Antibody Fv variants against a Tsukamurella DUF7352 protein

The binder covers a patch of strands and adjoining loops on a DUF7352 domain-containing protein from Tsukamurella. This surface mixes hydrophobic and charged side chains with a loop of small residues whose backbone is open to hydrogen bonding. All structures and binding effects here come from computation, not experiment.

Target sequence: MSRVVWKFTVPVTDRATVLMDAHLLKWLHVESAGPDMLTVWALVRPAADGNARRYVLHVHGTGHTLSERAGRHVGSVSWHGIKTTDLLAGPVAEPIVFVWHVFAETGTELGIGTAA

Starting Fv, numbered sequentially along each chain: VH: DVQLQESGPSLVKPSQTLSLTCSVTGDSVTNNIWSWIRKFPGNRLEYMGYVDDRGDAYYNPSLKSRISITRDTSKNQYYLDLNSVTTEDTATYYCANYFLRYWGQGTLVTVSA VL: DIVLTQSPATLSVTPGNSVSLSCRASQSVNHQLHWYQQKSHESPRLLIKYVSIRESGIPSRFRGRGRGTRFRLSINSVETEDFGMYFCQQKDRLPFTFGGGTKLEIK

Modelled complex:
């Protein structure tokens, strides 16, 4: 099967699971898709057998201890939001930034030139 | 090749629990993710849920208070339990793998007094 | 929930002619759009996975295309064995959903 780039929408969680009927060659890119969602791109080779293959992305905030299986850094994304703080004189809104660091699980990427 | 076969009652009374079995041959139930789908009169398909390779289940939110999907690895089977059925649950029920390449033949379950 | 709208609901065709079936998603489903055929008294059969990849044993007259929210299944030179129901399905987001189907019937 020819190689192709697929796009997935995944939640921001410590372990984001992606199921696909394909061989994962490499995670290519990540972007924010909101405060609790990511868009991730992968180079894949579609499989012919119909088997569900589980691939994991590890997502951590700045300062968090990485999980042992967190491997190659895929990318880091920012989401810009508004924090409202209630004060005695009324609510105050100020910008905040969340940063998520995304890592491929070790040993799951086959490489760009791999025949699957 | 993987083969799937549904078994269970064809008639269930309202308020009872609909219980179906899917027998899996050609693969271990622990090696894949297994689904239940139903087709209503009028050709509407509904994905009901799945049980994954670790035994954890996902349920369609429209059914989540009534549905249970479980497996028995020693019998190489997985199960659908749908509680508190009504006539609206009359449908043909299919077992299938996660990517819906392999399907059972389907079993019609009628919910009627 | 992502709604898949298939049109037309019924498509009458003379064998030998070509047809195109539409599936529209209420929001993007990326490449997670699959097509199934169901003939009378049979279980559904996977035709095309991931928009455009034909399943093993599916004739080349079946072709899928599209991305995001708009998808089509084409059947070039319809044969008598092609009549039946066709469903699209998305597996981008839980709960997974099917389209309402298109009935392909002899004219």
């Amino acid at each position: 099967m020819s190689r192709v780039v697929w796009k997935f929408t995944v939640p921001v969680t410590d372990r984001a699971t992606v199921l696909m009927d394909a061989h994962l060659l490499k995670w290519l890119h990540v972007e924010s898709a909101g405060p609790d969602m990511l868009t991730v791109w992968a180079l894949v080779r579609p499989a012919a057998d119909g088997n569900a293959r589980r691939y994991v992305l590890h997502v951590h905030g700045t300062g968090h201890t990485l999980s042992e299986r967190a491997g190659r850094h895929v990318g880091s994304v920012s989401w810009h939001g508004i924090k409202t703080t209630d004060l005695l004189a009324g609510p105050v809104a100020e910008p905040i930034v969340f940063v998520w660091h995304v890592f491929a699980e070790t040993g799951t990427e086959l490489g760009i030139g791999t025949a699957a | 090749d993987v083969q799937l076969q549904e078994s269970g009652p064809s008639l269930v009374k309202p308020s009872q629990t609909l219980s179906l079995t899917c027998s899996v041959t050609g693969d271990s139930v622990t090696n894949n993710i297994w689904s239940w789908i139903r087709k209503f009169p009028g050709n509407r398909l509904e994905y009901m849920g799945y049980v994954d390779d670790r035994g954890d289940a996902y349920y369609n939110p429209s059914l989540k208070s009534r549905i249970s999907i479980t497996r028995d690895t020693s019998k190489n089977q997985y199960y659908l339990d749908l509680n508190s059925v009504t006539t609206e649950d009359t449908a043909t029920y299919y077992c299938a793998n996660y990517f819906l390449r392999y399907w059972g033949q389907g079993t019609l379950v009628t919910v009627s007094a | 929930d992502i709604v898949l709208t298939q049109s037309p609901a019924t498509l009458s065709v003379t064998p030998g002619n070509s047809v195109s079936l539409s599936c529209r998603a209420s929001q993007s489903v990326n490449h997670q759009l699959h097509w199934y055929q169901q003939k009378s008294h049979e279980s559904p059969r996977l035709l095309i996975k991931y928009v455009s990849i034909r399943e093993s044993g599916i004739p080349s007259r079946f072709r899928g295309r599209g991305r995001g929210t708009r998808f089509r299944l084409s059947i070039n030179s319809v044969e008598t064995e092609d009549f039946g129901m066709y469903f699209c399905q998305q597996k981008d987001r839980l709960p997974f959903t099917f389209g309402g189907g298109t009935k392909l019937e002899i004219k």

The starting Fv is the first lead, and each variant is built on and compared with the current lead.

With heavy-chain D53K and R101T plus light-chain H31Y and K49D, the predicted interaction suffers badly. In the lead, heavy-chain D53 forms a salt bridge with target R54, and light-chain K49 forms one with target D21. Reversing both charges could turn attraction into repulsion, but the variant cannot be placed reliably, so no single cause is established.

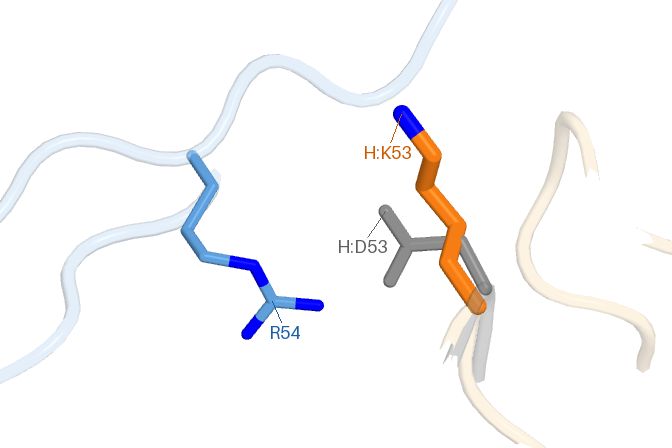
Heavy-chain D53K is overlaid on the lead's pose near target R54, with the old side chain gray, the new one orange and the target blue. These views use one predicted model apiece and draw its polar contacts as dashes; the text counts only contacts that most of the models share.

The variant with heavy-chain F99Y and light-chain N30T is predicted to lose much of its affinity. Heavy-chain F99 normally lies against target M20, D21, N51 and A52, while light-chain N30 touches target K7 and hydrogen-bonds to T9. The added hydroxyl or the branched threonine may fit poorly, though the new binding geometry is uncertain.

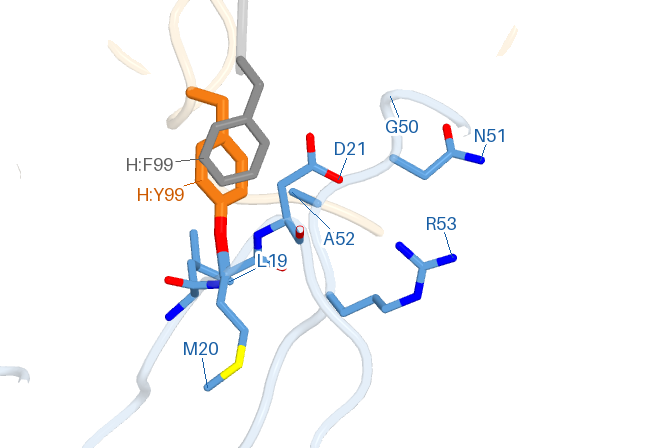
Heavy-chain F99Y is shown with target L19 to D21 and G50 to R53.

When heavy-chain R54M and R101H are modeled, the complex is essentially unaffected, and the lead stays. Methionine removes a positive charge near target R54 but only grazes that residue. Histidine rests on target G50, giving up the arginine's hydrogen bonds to the backbone of target A48 and D49. Heavy-chain N32 and Y102 gain bonds to target N51, so gains and losses may cancel.

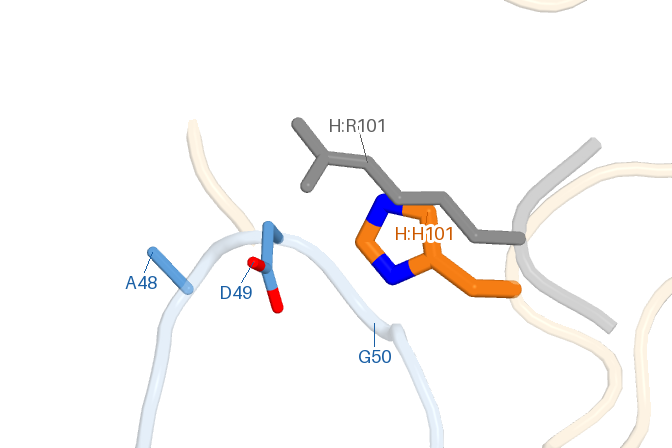
Heavy-chain R101H is shown with target A48, D49 and G50.

The modeled interaction suffers severely with heavy-chain I33M and F99W plus light-chain N30D and D92E. In the lead, heavy-chain I33 sits against target L19 and A52, heavy-chain F99 shares A52, and light-chain D92 only skims target T9. Tryptophan may be too bulky here, but there is no dependable structure to check.

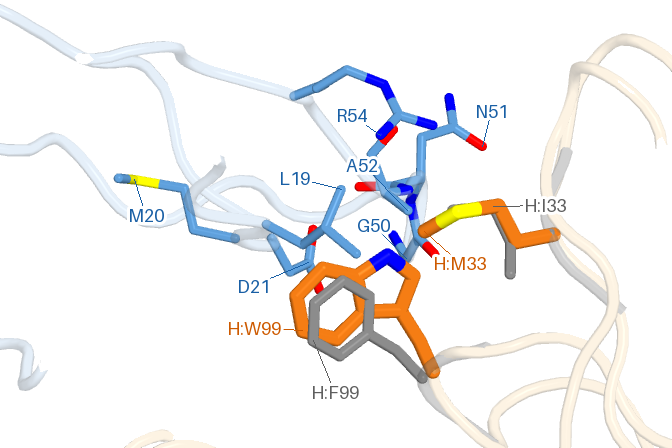
Heavy-chain F99W and I33M are overlaid on the lead's pose near target L19 to D21, G50 to A52 and R54.

The variant with heavy-chain D53E and light-chain K49V loses predicted affinity. Glutamate preserves the salt bridge to target R54, whereas valine loses both the bridge to target D21 and a hydrogen bond to the A47 backbone. Light-chain Y50 also loses its bond to the target D21 backbone. The missing lysine is therefore the likelier cause.

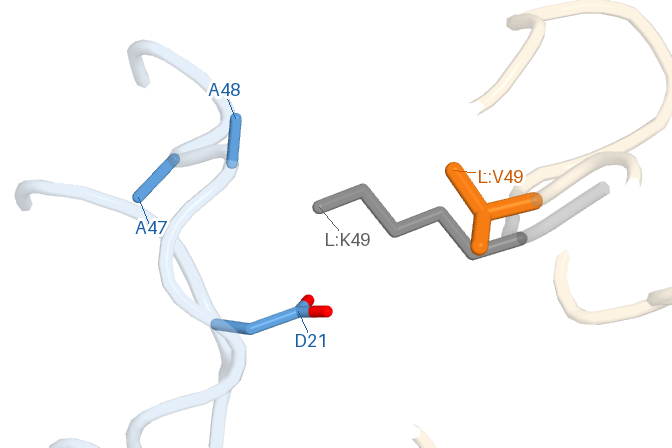
Light-chain K49V is shown with target D21, A47 and A48.

Modeling heavy-chain R101K with light-chain L94F leaves the complex about as stable, and neither is kept. Lysine retains the hydrogen bond to the target A48 backbone and lies along D49 and G50, suggesting that the arginine's bond to D49 is dispensable. Light-chain position 94 makes no lasting contact with either side chain in place.

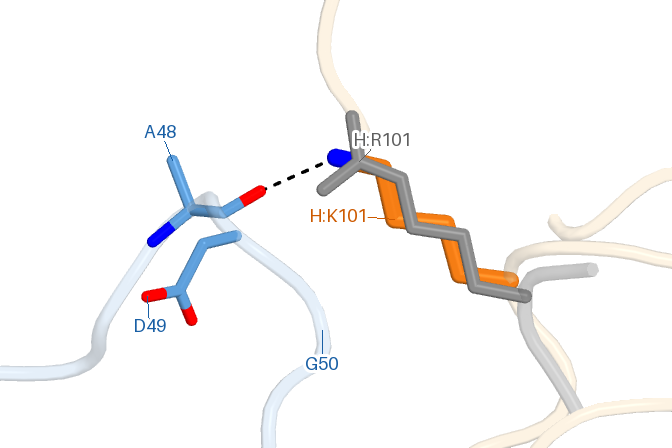
Heavy-chain R101K is shown with target A48, D49 and G50.

With heavy-chain I33L and R54A plus light-chain N30R and Y50F, the computed interaction suffers. The binder shifts, the leucine only brushes target L19, A52 and R54, and the alanine has no stable partner. Light-chain F50 meets target F8 in place of W6 and D21, and lacks the hydroxyl for hydrogen bonding. Light-chain R30 reaches target T9 and M37, apparently too little to compensate.

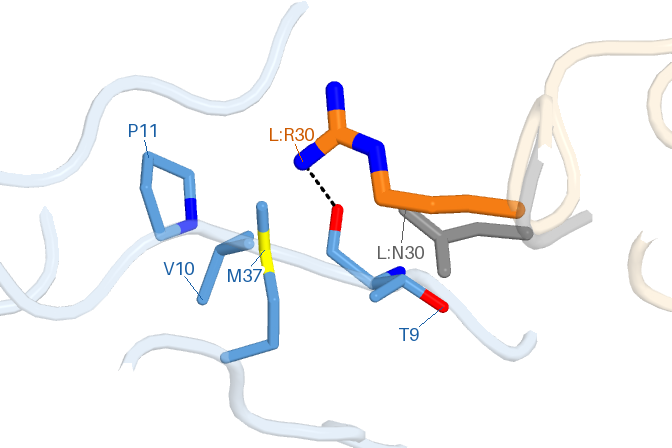
Light-chain N30R is shown with target T9, V10, P11 and M37, with the lead overlaid on the new pose.

The variant with heavy-chain I33V, D53Q and R54W plus light-chain N30D is expected to lose affinity sharply. Valine offers less surface to target L19 and A52, and neutral glutamine cannot keep the salt bridge to target R54. Both explanations are tentative because no clear binding mode emerges.

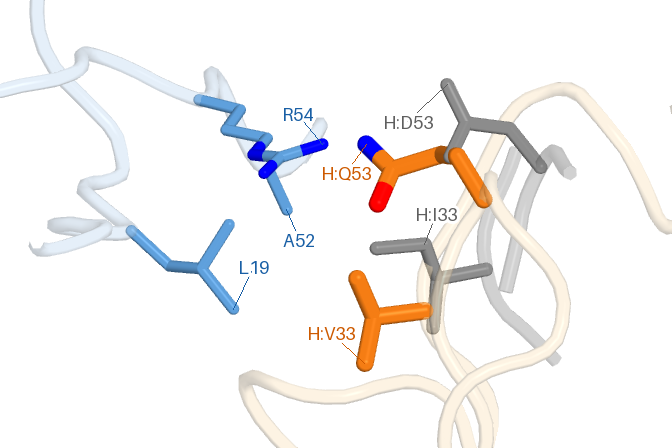
Heavy-chain I33V and D53Q are shown with target L19, A52 and R54.

When heavy-chain I33Y and R101K are modeled, the complex is strongly destabilized. Since R101K is tolerated in an earlier variant, suspicion falls on the tyrosine, which may suit the nonpolar target L19 and A52 less well than isoleucine. Its own contacts cannot be assigned reliably.

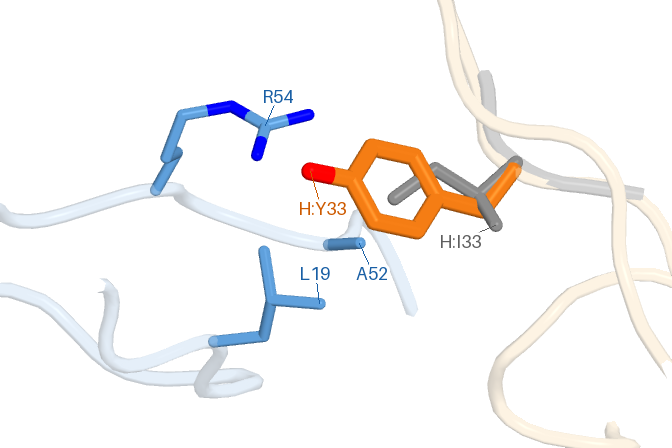
Heavy-chain I33Y is overlaid on the lead's pose near target L19, A52 and R54.

The predicted interaction between the target and the heavy-chain I33F and R54Y variant benefits. In a shifted pose, the phenylalanine covers target T17 and L19 rather than L19 and A52. The tyrosine replaces a like-charge encounter with target R54 by packing against target R15 and hydrogen-bonding to it. Heavy-chain D53 gains a bond to target T17, while heavy-chain N97 loses its bond to target G50. Aromatic packing and reduced repulsion may both contribute, and this variant becomes the current lead.

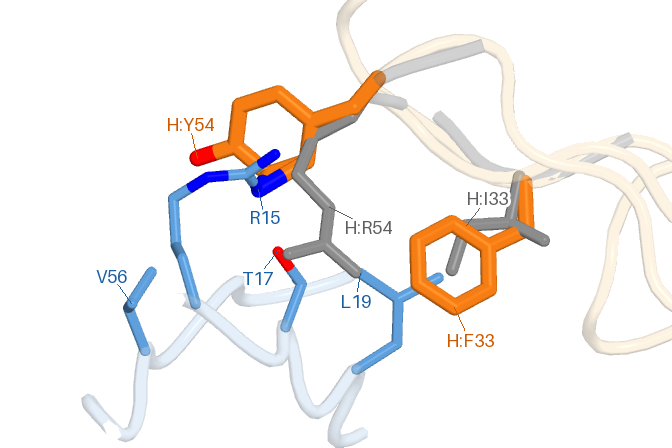
Heavy-chain I33F and R54Y are shown with target R15, T17, L19 and V56, with the earlier binder overlaid on the new pose.

The variant with heavy-chain R101K and light-chain S52N roughly keeps its predicted affinity and is not adopted. In this lead's pose, heavy-chain R101 forms a salt bridge with target D21 and bonds to the G50 backbone. Lysine hardly reaches G50, and the contacts do not explain why this costs so little. Light-chain position 52 stays out of regular contact.

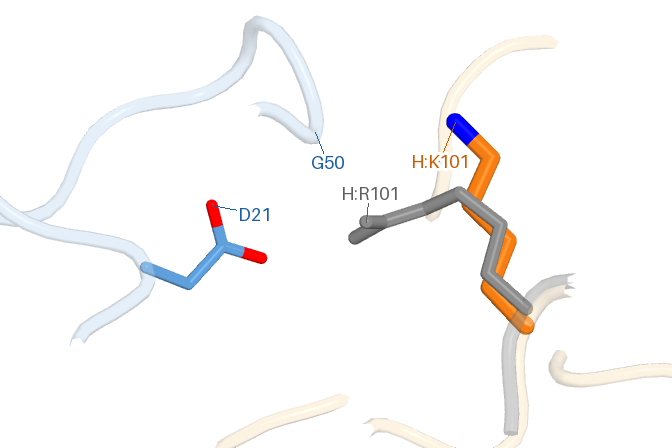
Heavy-chain R101K is shown with target D21 and G50.

With heavy-chain F33Y and light-chain H31N, the modeled complex is greatly destabilized. In the lead, the phenylalanine meets target T17 and L19, and the histidine meets target W6 and K7. The variant has no trustworthy pose, echoing the earlier tyrosine at heavy-chain position 33. Burying a hydroxyl without a partner could be the cost.

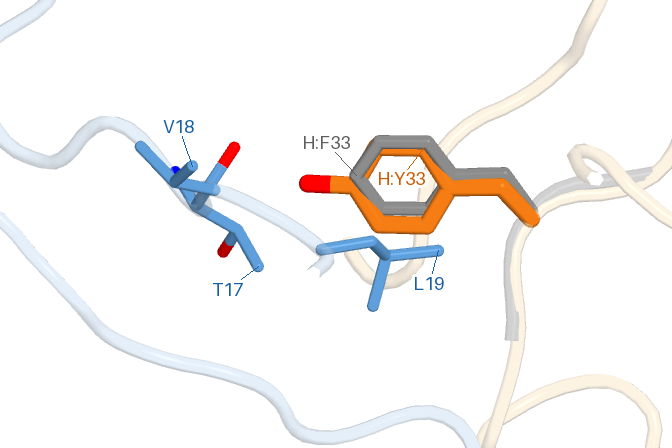
Heavy-chain F33Y is overlaid on the lead's pose near target T17, V18 and L19.

With light-chain H31N and K91L, the computed interaction benefits, and both join the current lead. The asparagine keeps contact with target W6 but not K7, while position 91 has no persistent contact before or after. The binder shifts again: heavy-chain F33 trades target T17 for A52, and heavy-chain D52 gains a salt bridge to target R54. The effect may thus be indirect, and neither mutation can be credited alone. Tolerance of H31N here further implicates F33Y in the preceding variant.

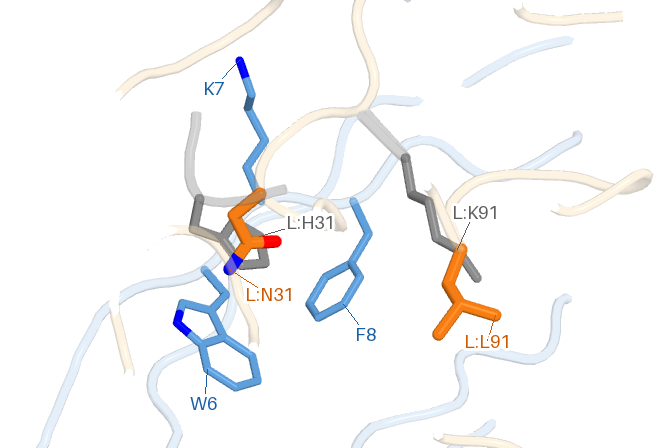
Light-chain H31N and K91L are shown with target W6, K7 and F8.

The variant with heavy-chain T30A, Y58T, L100G and R101K gains predicted affinity and becomes the current lead. Of these positions, only 101 consistently touches the target. Its arginine bonds to the backbone of target A48 and D49, while lysine keeps the A48 bond and rests on D49 and G50. These contacts do not explain the gain. Since no earlier R101K variant improves on its lead, the other mutations may act through loop shape.

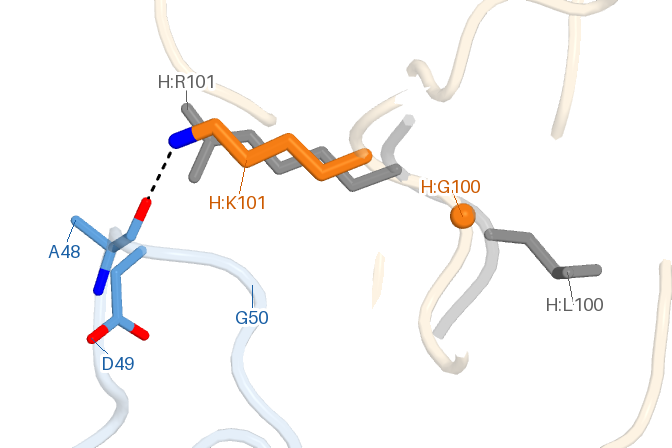
Heavy-chain R101K and L100G are shown with target A48, D49 and G50.

When the reversions heavy-chain F33I, Y54R and T58Y and light-chain L91K are modeled, the complex is destabilized, and the lead stays. Isoleucine still meets target L19 and A52, and binder positions 58 and 91 remain uninvolved in stable contacts. The restored arginine, however, sits near target R15 and R54, and heavy-chain D52 loses its salt bridge. Repulsion plausibly contributes, although the earlier methionine and alanine variants suggest that removing this charge does not guarantee a gain.

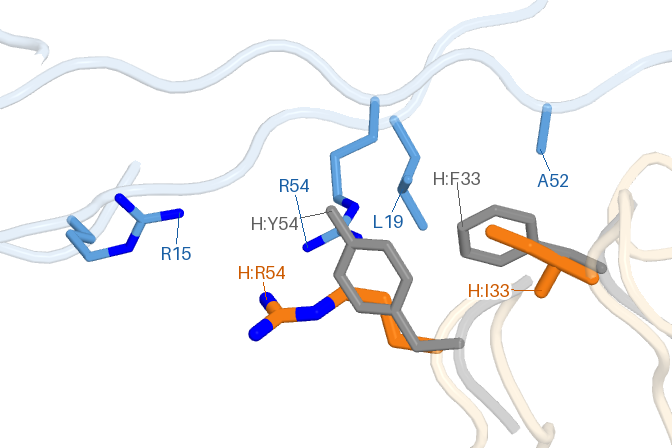
Heavy-chain F33I and Y54R are shown with target R15, L19, A52 and R54.

The best design overall carries heavy-chain T30A, I33F, R54Y, Y58T, L100G and R101K with light-chain H31N and K91L. Its interface is modeled with confidence, and it is predicted to bind far better than the starting Fv.

Final sequence: VH: DVQLQESGPSLVKPSQTLSLTCSVTGDSVANNFWSWIRKFPGNRLEYMGYVDDYGDATYNPSLKSRISITRDTSKNQYYLDLNSVTTEDTATYYCANYFGKYWGQGTLVTVSA VL: DIVLTQSPATLSVTPGNSVSLSCRASQSVNNQLHWYQQKSHESPRLLIKYVSIRESGIPSRFRGRGRGTRFRLSINSVETEDFGMYFCQQLDRLPFTFGGGTKLEIK

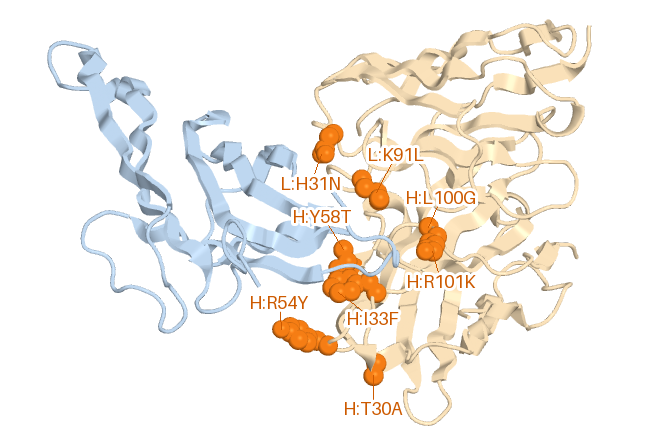
The whole final complex is shown with the target pale blue, the binder pale orange and side chains that differ from the start as orange spheres.

Against this target, the predictions favor an aromatic center, with heavy-chain F33, Y98 and F99 covering target L19 and A52. Around it they favor complementary charges: acidic heavy-chain residues 52 and 53 facing target R54, a neutral tyrosine beside them at heavy-chain 54, and light-chain K49 facing target D21. Heavy-chain N97 and a lysine or arginine at heavy-chain 101 hydrogen-bond to the backbone of the target's A48 to G50 loop. Light-chain Y50 and N31 cover target W6, while light-chain N30 bonds to target T9.

The predictions argue against tyrosine at heavy-chain 33, larger rings at heavy-chain 99, replacing light-chain N30 or Y50, and removing or reversing the salt-bridging charges. Each caution comes from variants with several mutations, so it is an inference about the individual position.